# A nanobody against a SEC7 domain-containing protein

The starting design is a 120-residue nanobody that rests all three of its CDR loops on a largely helical surface of its target, a SEC7 domain-containing protein. All structures here are modeled, and the effects on binding are estimates that no experiment has tested.

Target sequence: VHLTTFPLGQDYKNIPCGIPFCGVNYFMSKGIIDDSPKEIAKFIFCTRTLNWKKLRIYLDERRDVLDDLVTLHNFRNQFLPNALREFFRHIHAPEERGEYLETLITKFSHRFCACNPDLMRELGLSPDAVYVLCYSLILLSIDLTSPHVKNKMSKREFIRNTRRAAQNISEDFVGHLYDNIYLIGHVAA

Starting nanobody: DVQLVESGGGLVQPGGSLRLSCAASGDIFFIIERGWYRQAPGKQRELVATITRVGNTKYADSVKGRFTISRDNAKNTVYLQMNSLRPEDTAVYYCNAERLDARRGTLDYWGQGTLVTVSS

Predicted complex (target, then binder):
Amino acid sequence: VHLTTFPLGQDYKNIPCGIPFCGVNYFMSKGIIDDSPKEIAKFIFCTRTLNWKKLRIYLDERRDVLDDLVTLHNFRNQFLPNALREFFRHIHAPEERGEYLETLITKFSHRFCACNPDLMRELGLSPDAVYVLCYSLILLSIDLTSPHVKNKMSKREFIRNTRRAAQNISEDFVGHLYDNIYLIGHVAA
Amino acid sequence: DVQLVESGGGLVQPGGSLRLSCAASGDIFFIIERGWYRQAPGKQRELVATITRVGNTKYADSVKGRFTISRDNAKNTVYLQMNSLRPEDTAVYYCNAERLDARRGTLDYWGQGTLVTVSS
């Protein structure tokens, strides 16, 4: 891929979506992108990423850009696991369980609830409950897809364990979450 | 694993005050609730106070208005401010953390306990 074919001096606000990501700092030094969290977030949202590891490090350092990137997602009427997959397509999940992953799930949970207020009222869910569901989906994803797990978690076990952690969630809703992971796969591939 | 260390216990006269601290270390991410429990000699361990991830608190009726749970997220520490202490508050106080777990939904972690004695 020829990353240097982008014309110098062109207004960075008109950069076409799909240009391979090769480093936000490089494009800023060439005057292609302003050092504005909103403009950087728009660039990232519209760009197919070549190096998700570098993007992860960048967003961990620039939480202002991360915040603006989260707000670009529209999760209205999306089923929770599908919304989470879309989120992780733009903001790649870390491999380790730590503060950055907690931050991502927290920001996603608030954004998802903000995009679906009627659904949250209907289901009696809050951002805290969605936080628990998202982490449970990540853990289920690993369990069902890892070759190192011999006794895969059953739907019944998943429902019981998830509802222990987030008590007022509908059994049917959690069951549909399980089916989605089983049928479609990992939420944070 | 989560490691919890209590401090601040001791001997105090009725009507006095103590502040207990519970510092958490280790695998401290995805903790959804922290709390204080106590166990008097010959009795079962009982809830004193809890605080959720978002800050919602709950108290046993016997301590409402006298005890306050709080936290300092930067220090991964939870506090129990105990005012107007009574002899019946005498117990070993244990801190607790409830963390999300893949196989069990949640796991509870406990400190070693700190003794609070309220007597003349």
């Amino acid at each position: 891929v020829h990353l240097t074919t982008f014309p110098l001096g062109q207004d960075y606000k008109n950069i076409p979506c799909g240009i391979p990501f090769c480093g936000v700092n490089y494009f800023m030094s060439k005057g292609i992108i302003d050092d504005s969290p909103k403009e950087i977030a728009k660039f990232i949202f519209c760009t197919r990423t070549l190096n998700w590891k570098k993007l992860r490090i960048y967003l961990d350092e620039r939480r202002d850009v991360l915040d603006d990137l989260v707000t670009l997602h529209n999760f209205r009427n999306q089923f929770l696991p599908n919304a989470l997959r879309e989120f992780f397509r733009h903001i790649h999940a870390p491999e380790e369980r730590g503060e950055y992953l907690e931050t991502l799930i927290t920001k996603f949970s608030h954004r998802f609830c903000a995009c679906n207020p009627d659904l949250m009222r209907e289901l009696g869910l809050s951002p805290d409950a969605v936080y628990v569901l998202c982490y449970s989906l990540i853990l289920l994803s690993i369990d069902l897809t890892s070759p190192h797990v011999k006794n895969k978690m059953s739907k019944r076990e998943f429902i019981r364990n998830t509802r222990r952690a987030a008590q007022n969630i509908s059994e049917d809703f959690v069951g549909h979450l399980y089916d989605n992971i089983y049928l479609i796969g990992h939420v944070a591939a | 694993d989560v490691q919890l260390v209590e401090s601040g216990g001791g001997l105090v006269q009725p009507g006095g005050s103590l502040r207990l601290s519970c510092a958490a270390s280790g695998d401290i991410f995805f903790i959804i609730e922290r709390g204080w429990y106590r166990q008097a000699p010959g009795k079962q361990r009982e809830l004193v106070a809890t605080i959720t991830r978002v800050g919602n608190t709950k108290y046993a009726d016997s301590v409402k208005g006298r005890f306050t749970i709080s936290r300092d997220n930067a220090k991964n520490t939870v506090y129990l401010q105990m005012n107007s202490l009574r002899p019946e508050d005498t117990a070993v106080y244990y801190c607790n953390a409830e963390r999300l777990d893949a196989r069990r939904g949640t796991l509870d972690y406990w400190g070693q306990g700190t003794l609070v004695t309220v007597s003349s």

Numbering runs sequentially along each chain and follows no antibody scheme. In CDR1, Asp27 forms a salt bridge with target Arg97, Phe29 lies against target Gly98, Glu99 and Glu102, and Phe30 reaches a patch that includes target Leu101, Tyr131 and Tyr135. In CDR2, Arg53 and Val54 meet target Asp128. In CDR3, Leu100 rests on target Val132 and Tyr135, while Arg103 pairs with target Asp143.

Each mutant is made from the best design so far, called the parent, and compared with it.

## The edges of CDR1 and CDR2

Q: What happens on changing threonine's larger relative in CDR1, isoleucine 28, to threonine?

A: Predicted affinity increases. Ile28 has no steady target contact, and Thr28 only grazes target Glu102. The larger changes are next door: binder Phe29 leaves target Gly98 and Glu99 for Arg97 and Leu101, and its backbone gains a hydrogen bond to target Tyr135. Binder Asp27 loses its salt bridge. The benefit may therefore come from how the loop settles. Thr28 is carried forward.

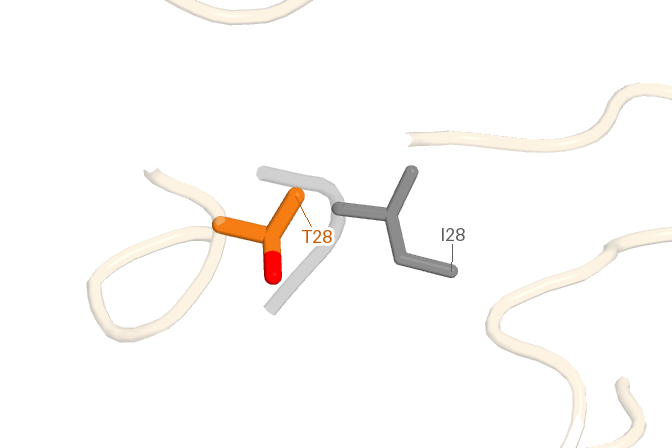
Isoleucine 28 to threonine, with the old side chain gray and the new one orange; target residues, otherwise blue, are too distant to be drawn. Only one of the repeated predictions is pictured each time, with dashes for its possible hydrogen bonds; only those that persist from model to model count as bonds in the text.

Q: How does valine 54 to glutamate, in CDR2, compare with the parent?

A: It ranks about the same. Val54 lies against target Thr106, Pro127, Asp128 and Tyr131. Glu54 hydrogen-bonds to target His110 and, through its backbone, to Asp128, but it also brings its negative charge near that aspartate. The new bonds plausibly offset the repulsion and reduced packing. The parent keeps Val54.

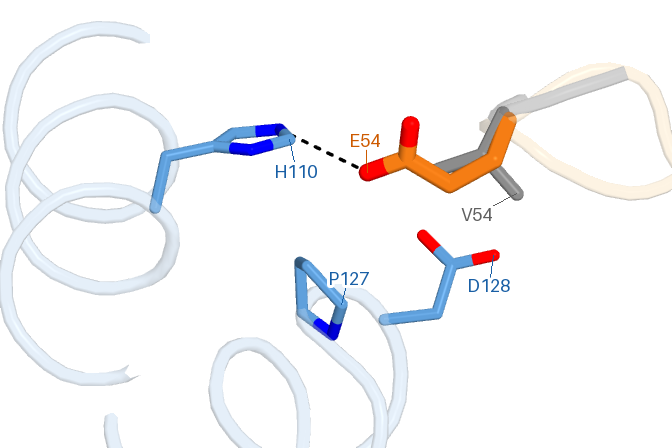
Valine 54 to glutamate near target His110, Pro127 and Asp128, with the old binder laid onto the new pose.

## CDR3 and the CDR2 contact with target Asp128

Q: What follows from aspartate 101 to tryptophan together with arginine 104 to histidine, both in CDR3?

A: The mutant ranks far worse. In the parent, Asp101 just brushes target Leu139, and the backbone of Arg104 hydrogen-bonds to target Arg164. The mutant cannot be placed reliably on the target, so there are no new contacts to interpret. Neither replacement can be blamed alone, and both are dropped.

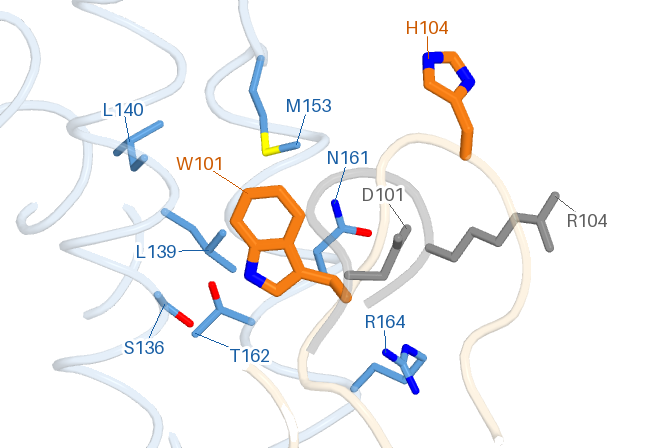
Aspartate 101 to tryptophan and arginine 104 to histidine, with target residues including Leu139, Asn161 and Arg164.

Q: What is the effect of asparagine 56 to threonine, in CDR2?

A: This replacement is predicted to be helpful. Asn56 both hydrogen-bonds to target Asp128 and presses against it, whereas Thr56 keeps only the bond. A short, branched side chain may offer that bond with less loss of flexibility, though the contacts alone do not explain the gain. Thr56 joins Thr28 in the parent.

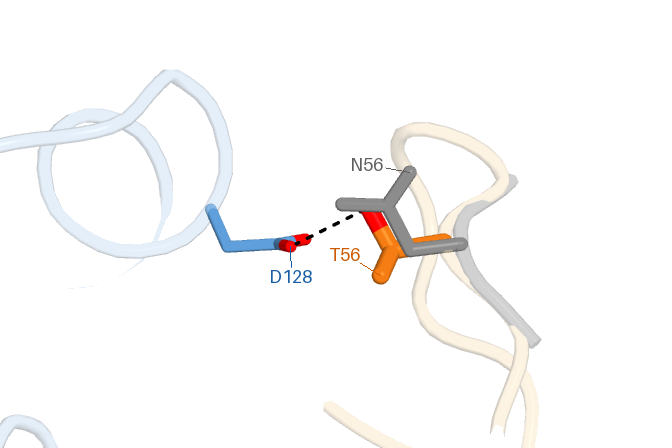
Asparagine 56 to threonine beside target Asp128.

Q: How does the design respond to leucine 100 to aspartate, in CDR3?

A: Predicted affinity decreases sharply. Leu100 covers target Val132, Tyr135 and Leu139, a hydrophobic stretch of helix, while Asp100 touches only Leu139. The nanobody shifts, gaining backbone hydrogen bonds between CDR1 and target Arg97, but binder Ile32 loses target Val132 and binder Thr52 loses target Asp128. A carboxylate is costly to remove from water, and this surface probably offers little in return. Leu100 stays.

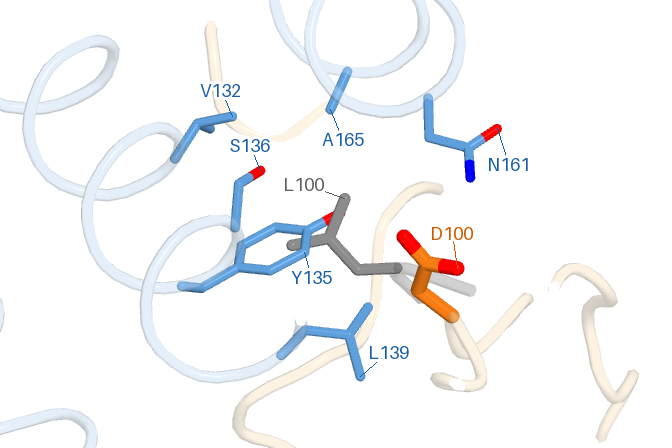
Leucine 100 to aspartate, with target residues including Val132, Tyr135 and Leu139.

Q: And leucine 100 to glutamate, which is one carbon longer than aspartate?

A: This also ranks far worse and is discarded. Leucine's contacts with target Val132, Tyr135 and Leu139 give way to a model with no dependable binding arrangement. Extra reach does not rescue the acid, which suggests that the problem is charge on a hydrophobic patch.

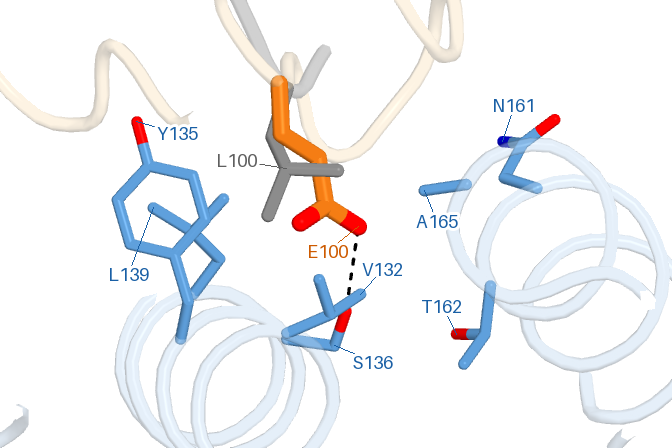
Leucine 100 to glutamate, with target residues including Val132, Tyr135, Leu139 and Ala165.

## CDR1 positions 29 and 30, and the neighboring loops

Q: What comes of pairing phenylalanine 29 to methionine with phenylalanine 30 to valine?

A: The pair is predicted to be harmful. Met29 retains the packing against target Arg97, Leu101 and Tyr135, but loses Glu102 and the backbone bond to Tyr135. Phe30, which in this parent spans target Tyr135, Ile138 and Leu139, becomes a valine that reaches only Tyr135 of these, with a backbone bond to target Glu102. Reduced hydrophobic coverage is a likely cost, although the two effects cannot be separated. The parent stands.

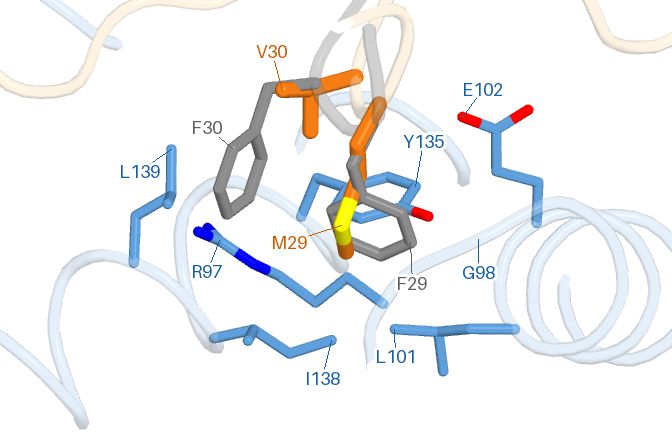
Phenylalanine 29 to methionine and phenylalanine 30 to valine, with target residues including Arg97, Leu101, Glu102 and Tyr135.

Q: What does phenylalanine 29 to tyrosine do?

A: It causes a large decrease in predicted affinity. Tyr29 keeps target Arg97 but loses Leu101, Glu102 and Tyr135, including the backbone bond. The added hydroxyl may be hard to accommodate where the phenylalanine ring sits, so even a conservative replacement can be costly. It is not kept.

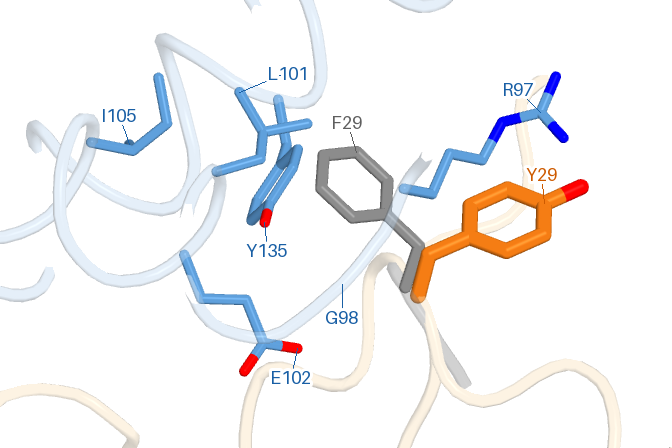
Phenylalanine 29 to tyrosine, with target residues including Arg97, Leu101, Glu102 and Tyr135.

Q: How does phenylalanine 30 to leucine fare alongside arginine 103 to serine, in CDR3?

A: The combination ranks far worse. In the parent, Phe30 covers the patch around target Tyr135. Arg103 forms salt bridges with target Asp143 and Glu157, lies against Met153, and hydrogen-bonds with Asn151 and Asn161. The mutant has no trustworthy placement, and either replacement or both could be responsible. Neither is adopted.

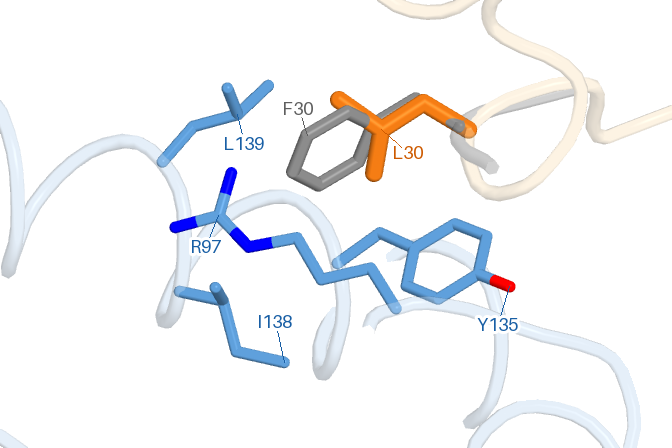
Phenylalanine 30 to leucine near target Arg97, Tyr135, Ile138 and Leu139, with the mutant laid onto the parent's pose.

Q: What is the result of phenylalanine 29 to aspartate?

A: The mutant ranks worse. Asp29 makes a salt bridge with target Arg97 but gives up the contacts with target Leu101, Glu102 and Tyr135, and binder Phe30 loses target Ile138. The charge pair apparently cannot repay the lost packing, so the parent is unchanged.

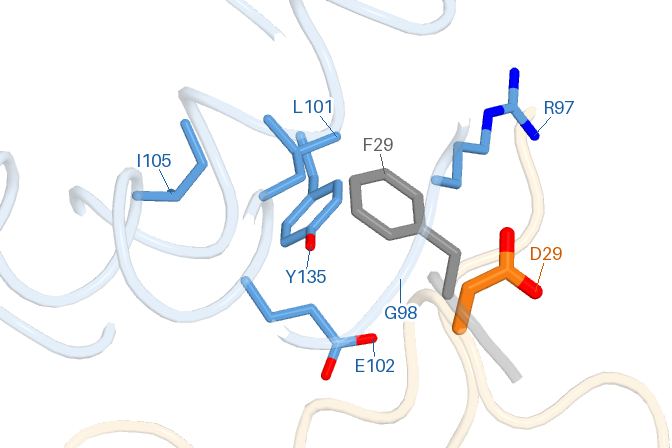
Phenylalanine 29 to aspartate, with target residues including Arg97, Leu101 and Glu102.

Q: In CDR2, what happens with threonine 56 to tyrosine?

A: Predicted affinity decreases. The tyrosine spreads over target Ser126, Pro127 and Asp128, but the hydrogen bond to Asp128 disappears. Here a small polar contact seems to be worth more than a broader surface. Thr56 remains.

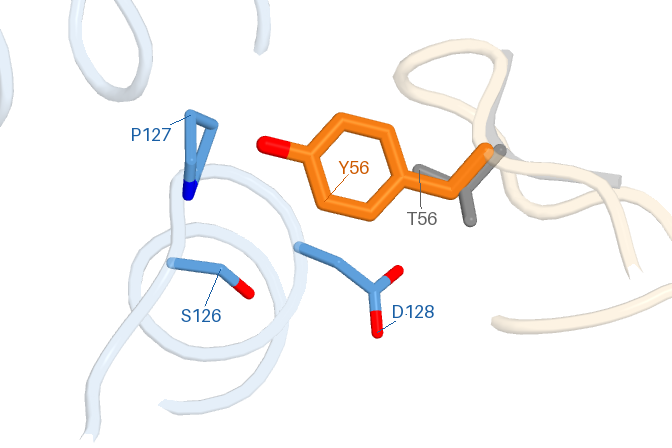
Threonine 56 to tyrosine beside target Ser126, Pro127 and Asp128.

Q: Back in CDR1, what about phenylalanine 29 to glycine with phenylalanine 30 to histidine?

A: Together they are predicted to be harmful. Without a side chain, Gly29 loses the ring's packing and only skims target Glu102. His30 hydrogen-bonds to target Arg97 and, through its backbone, to Glu102. It keeps target Tyr135 but loses Ile138 and Leu139. Both positions surrender hydrophobic contact, which probably outweighs the new bonds. The pair is set aside.

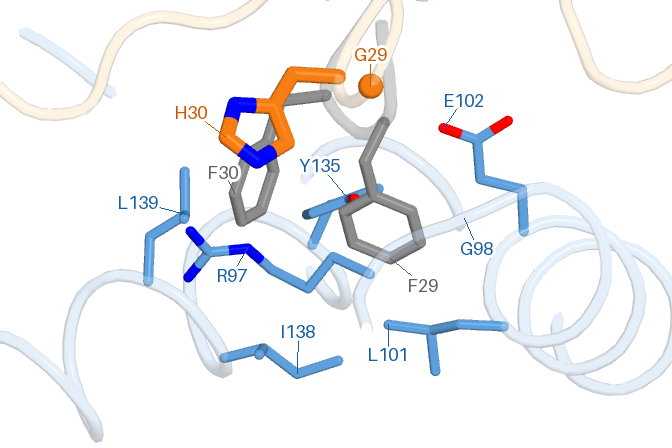
Phenylalanine 29 to glycine and phenylalanine 30 to histidine, with target residues including Arg97, Glu102 and Tyr135.

Q: How does phenylalanine 30 to histidine behave on its own?

A: It ranks far worse, and Phe30 stays. His30 still touches target Tyr135 and Leu139 and adds a hydrogen bond to Arg97, but loses Ile138. Binder Arg53 also loses a hydrogen bond to target Thr103. The smaller, more polar ring appears to suit this patch poorly. The contacts do not clearly explain why the penalty is milder when Gly29 accompanies it.

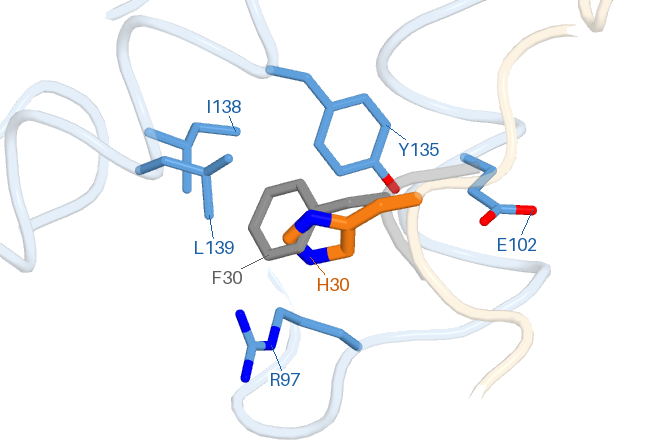
Phenylalanine 30 to histidine near target Arg97, Glu102, Tyr135, Ile138 and Leu139.

## CDR1 and CDR2 around target Glu99 and Glu102

Q: What is the effect of arginine 53 to aspartate, in CDR2?

A: The replacement is predicted to be very harmful. In this parent, Arg53 forms salt bridges with target Glu99 and Glu102, hydrogen-bonds to Thr103 and leans on Tyr131. With Asp53, no reliable complex emerges. A short acid would be expected to lose that reach and turn attraction into repulsion. Arg53 is retained.

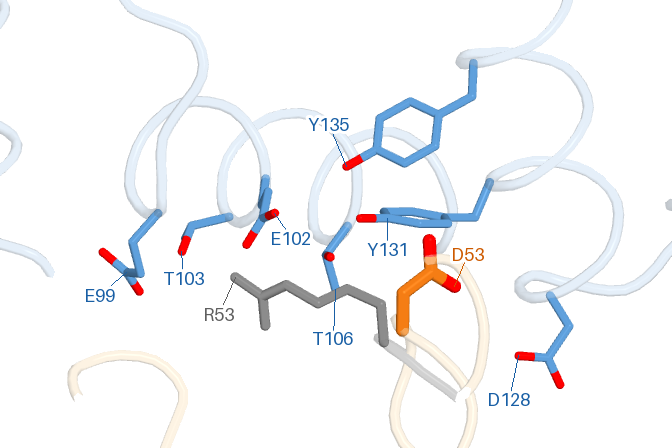
Arginine 53 to aspartate, with the mutant laid onto the parent's pose and target residues including Glu99, Glu102, Asp128 and Tyr131.

Q: What happens when phenylalanine 29 to leucine is combined with valine 54 to glutamate?

A: The mutant ranks better. Leu29 rests on target Gly98 and Glu99, leaving the phenylalanine's site by Arg97, Leu101, Glu102 and Tyr135. Binder Phe30 trades target Ile138 and Leu139 for Arg97 and Glu102, with a backbone bond to the latter. Glu54 gives up valine's contacts with target Thr106 and Tyr131, but hydrogen-bonds to His110 and, through its backbone, to Asp128, despite the nearby like charge.

Glu54 alone is predicted to be harmless in an earlier parent, so the gain may come from Leu29 or from the combination. No mutant isolates Leu29. Both replacements enter the parent.

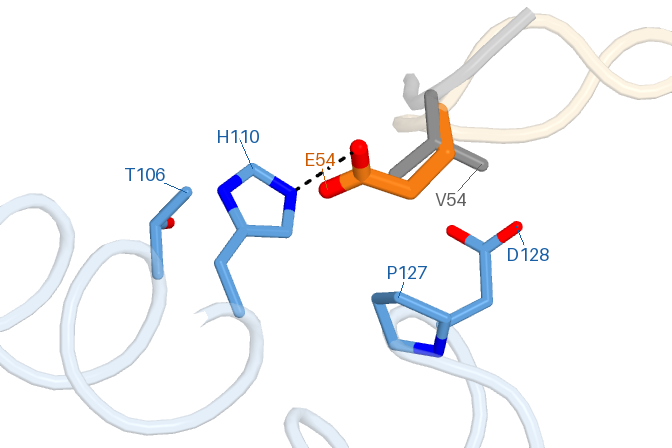
Valine 54 to glutamate near target Thr106, His110, Pro127 and Asp128, with the old binder laid onto the new pose.

Q: How does leucine 29 to arginine with phenylalanine 30 to histidine compare?

A: Predicted affinity decreases greatly. Arg29 keeps target Gly98 but loses Glu99 and forms no salt bridge. His30 retains target Glu102 and Tyr135 and hydrogen-bonds to Tyr131, yet loses Arg97. The result fits the other His30 mutants, though Arg29 may share the blame. Neither is kept.

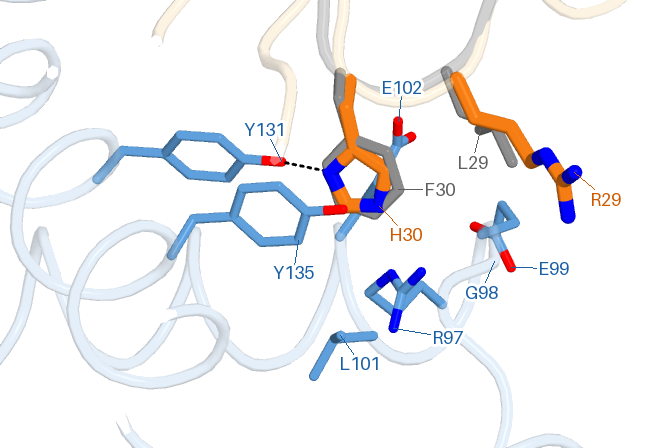
Leucine 29 to arginine and phenylalanine 30 to histidine, with target residues including Gly98, Glu102, Tyr131 and Tyr135.

## The whole interface

The best design carries isoleucine 28 to threonine, phenylalanine 29 to leucine, valine 54 to glutamate and asparagine 56 to threonine. It ranks far better than the start, and its interface is modeled with confidence.

Final nanobody: DVQLVESGGGLVQPGGSLRLSCAASGDTLFIIERGWYRQAPGKQRELVATITREGTTKYADSVKGRFTISRDNAKNTVYLQMNSLRPEDTAVYYCNAERLDARRGTLDYWGQGTLVTVSS

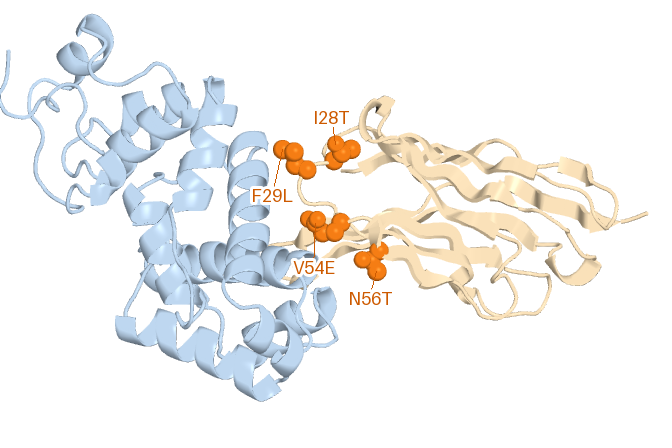
The final complex, with the target pale blue, the binder pale orange and the side chains that differ from the start as orange spheres.

The predictions favor a hydrophobic center, with binder Phe30, Ile32 and Leu100 covering the target helix that bears Tyr131, Val132 and Tyr135. Beside it, they favor a long positive side chain at binder position 53, paired with target Glu102. CDR3 adds backbone bonds from Arg103 and Arg104 to target Asn161 and Arg164, although no mutant isolates the value of those binder side chains.

Around this center, the favored binder has small polar threonines at 28 and 56 and a nonpolar residue at 29, with the best result from leucine accompanied by a glutamate at 54 that reaches target His110. The predictions argue against acids at binder positions 53 and 100, tyrosine at 29 or 56, aspartate at 29 and histidine at 30. At positions 29 and 30, they prefer hydrophobic packing to the side-chain hydrogen bond or salt bridge offered in its place.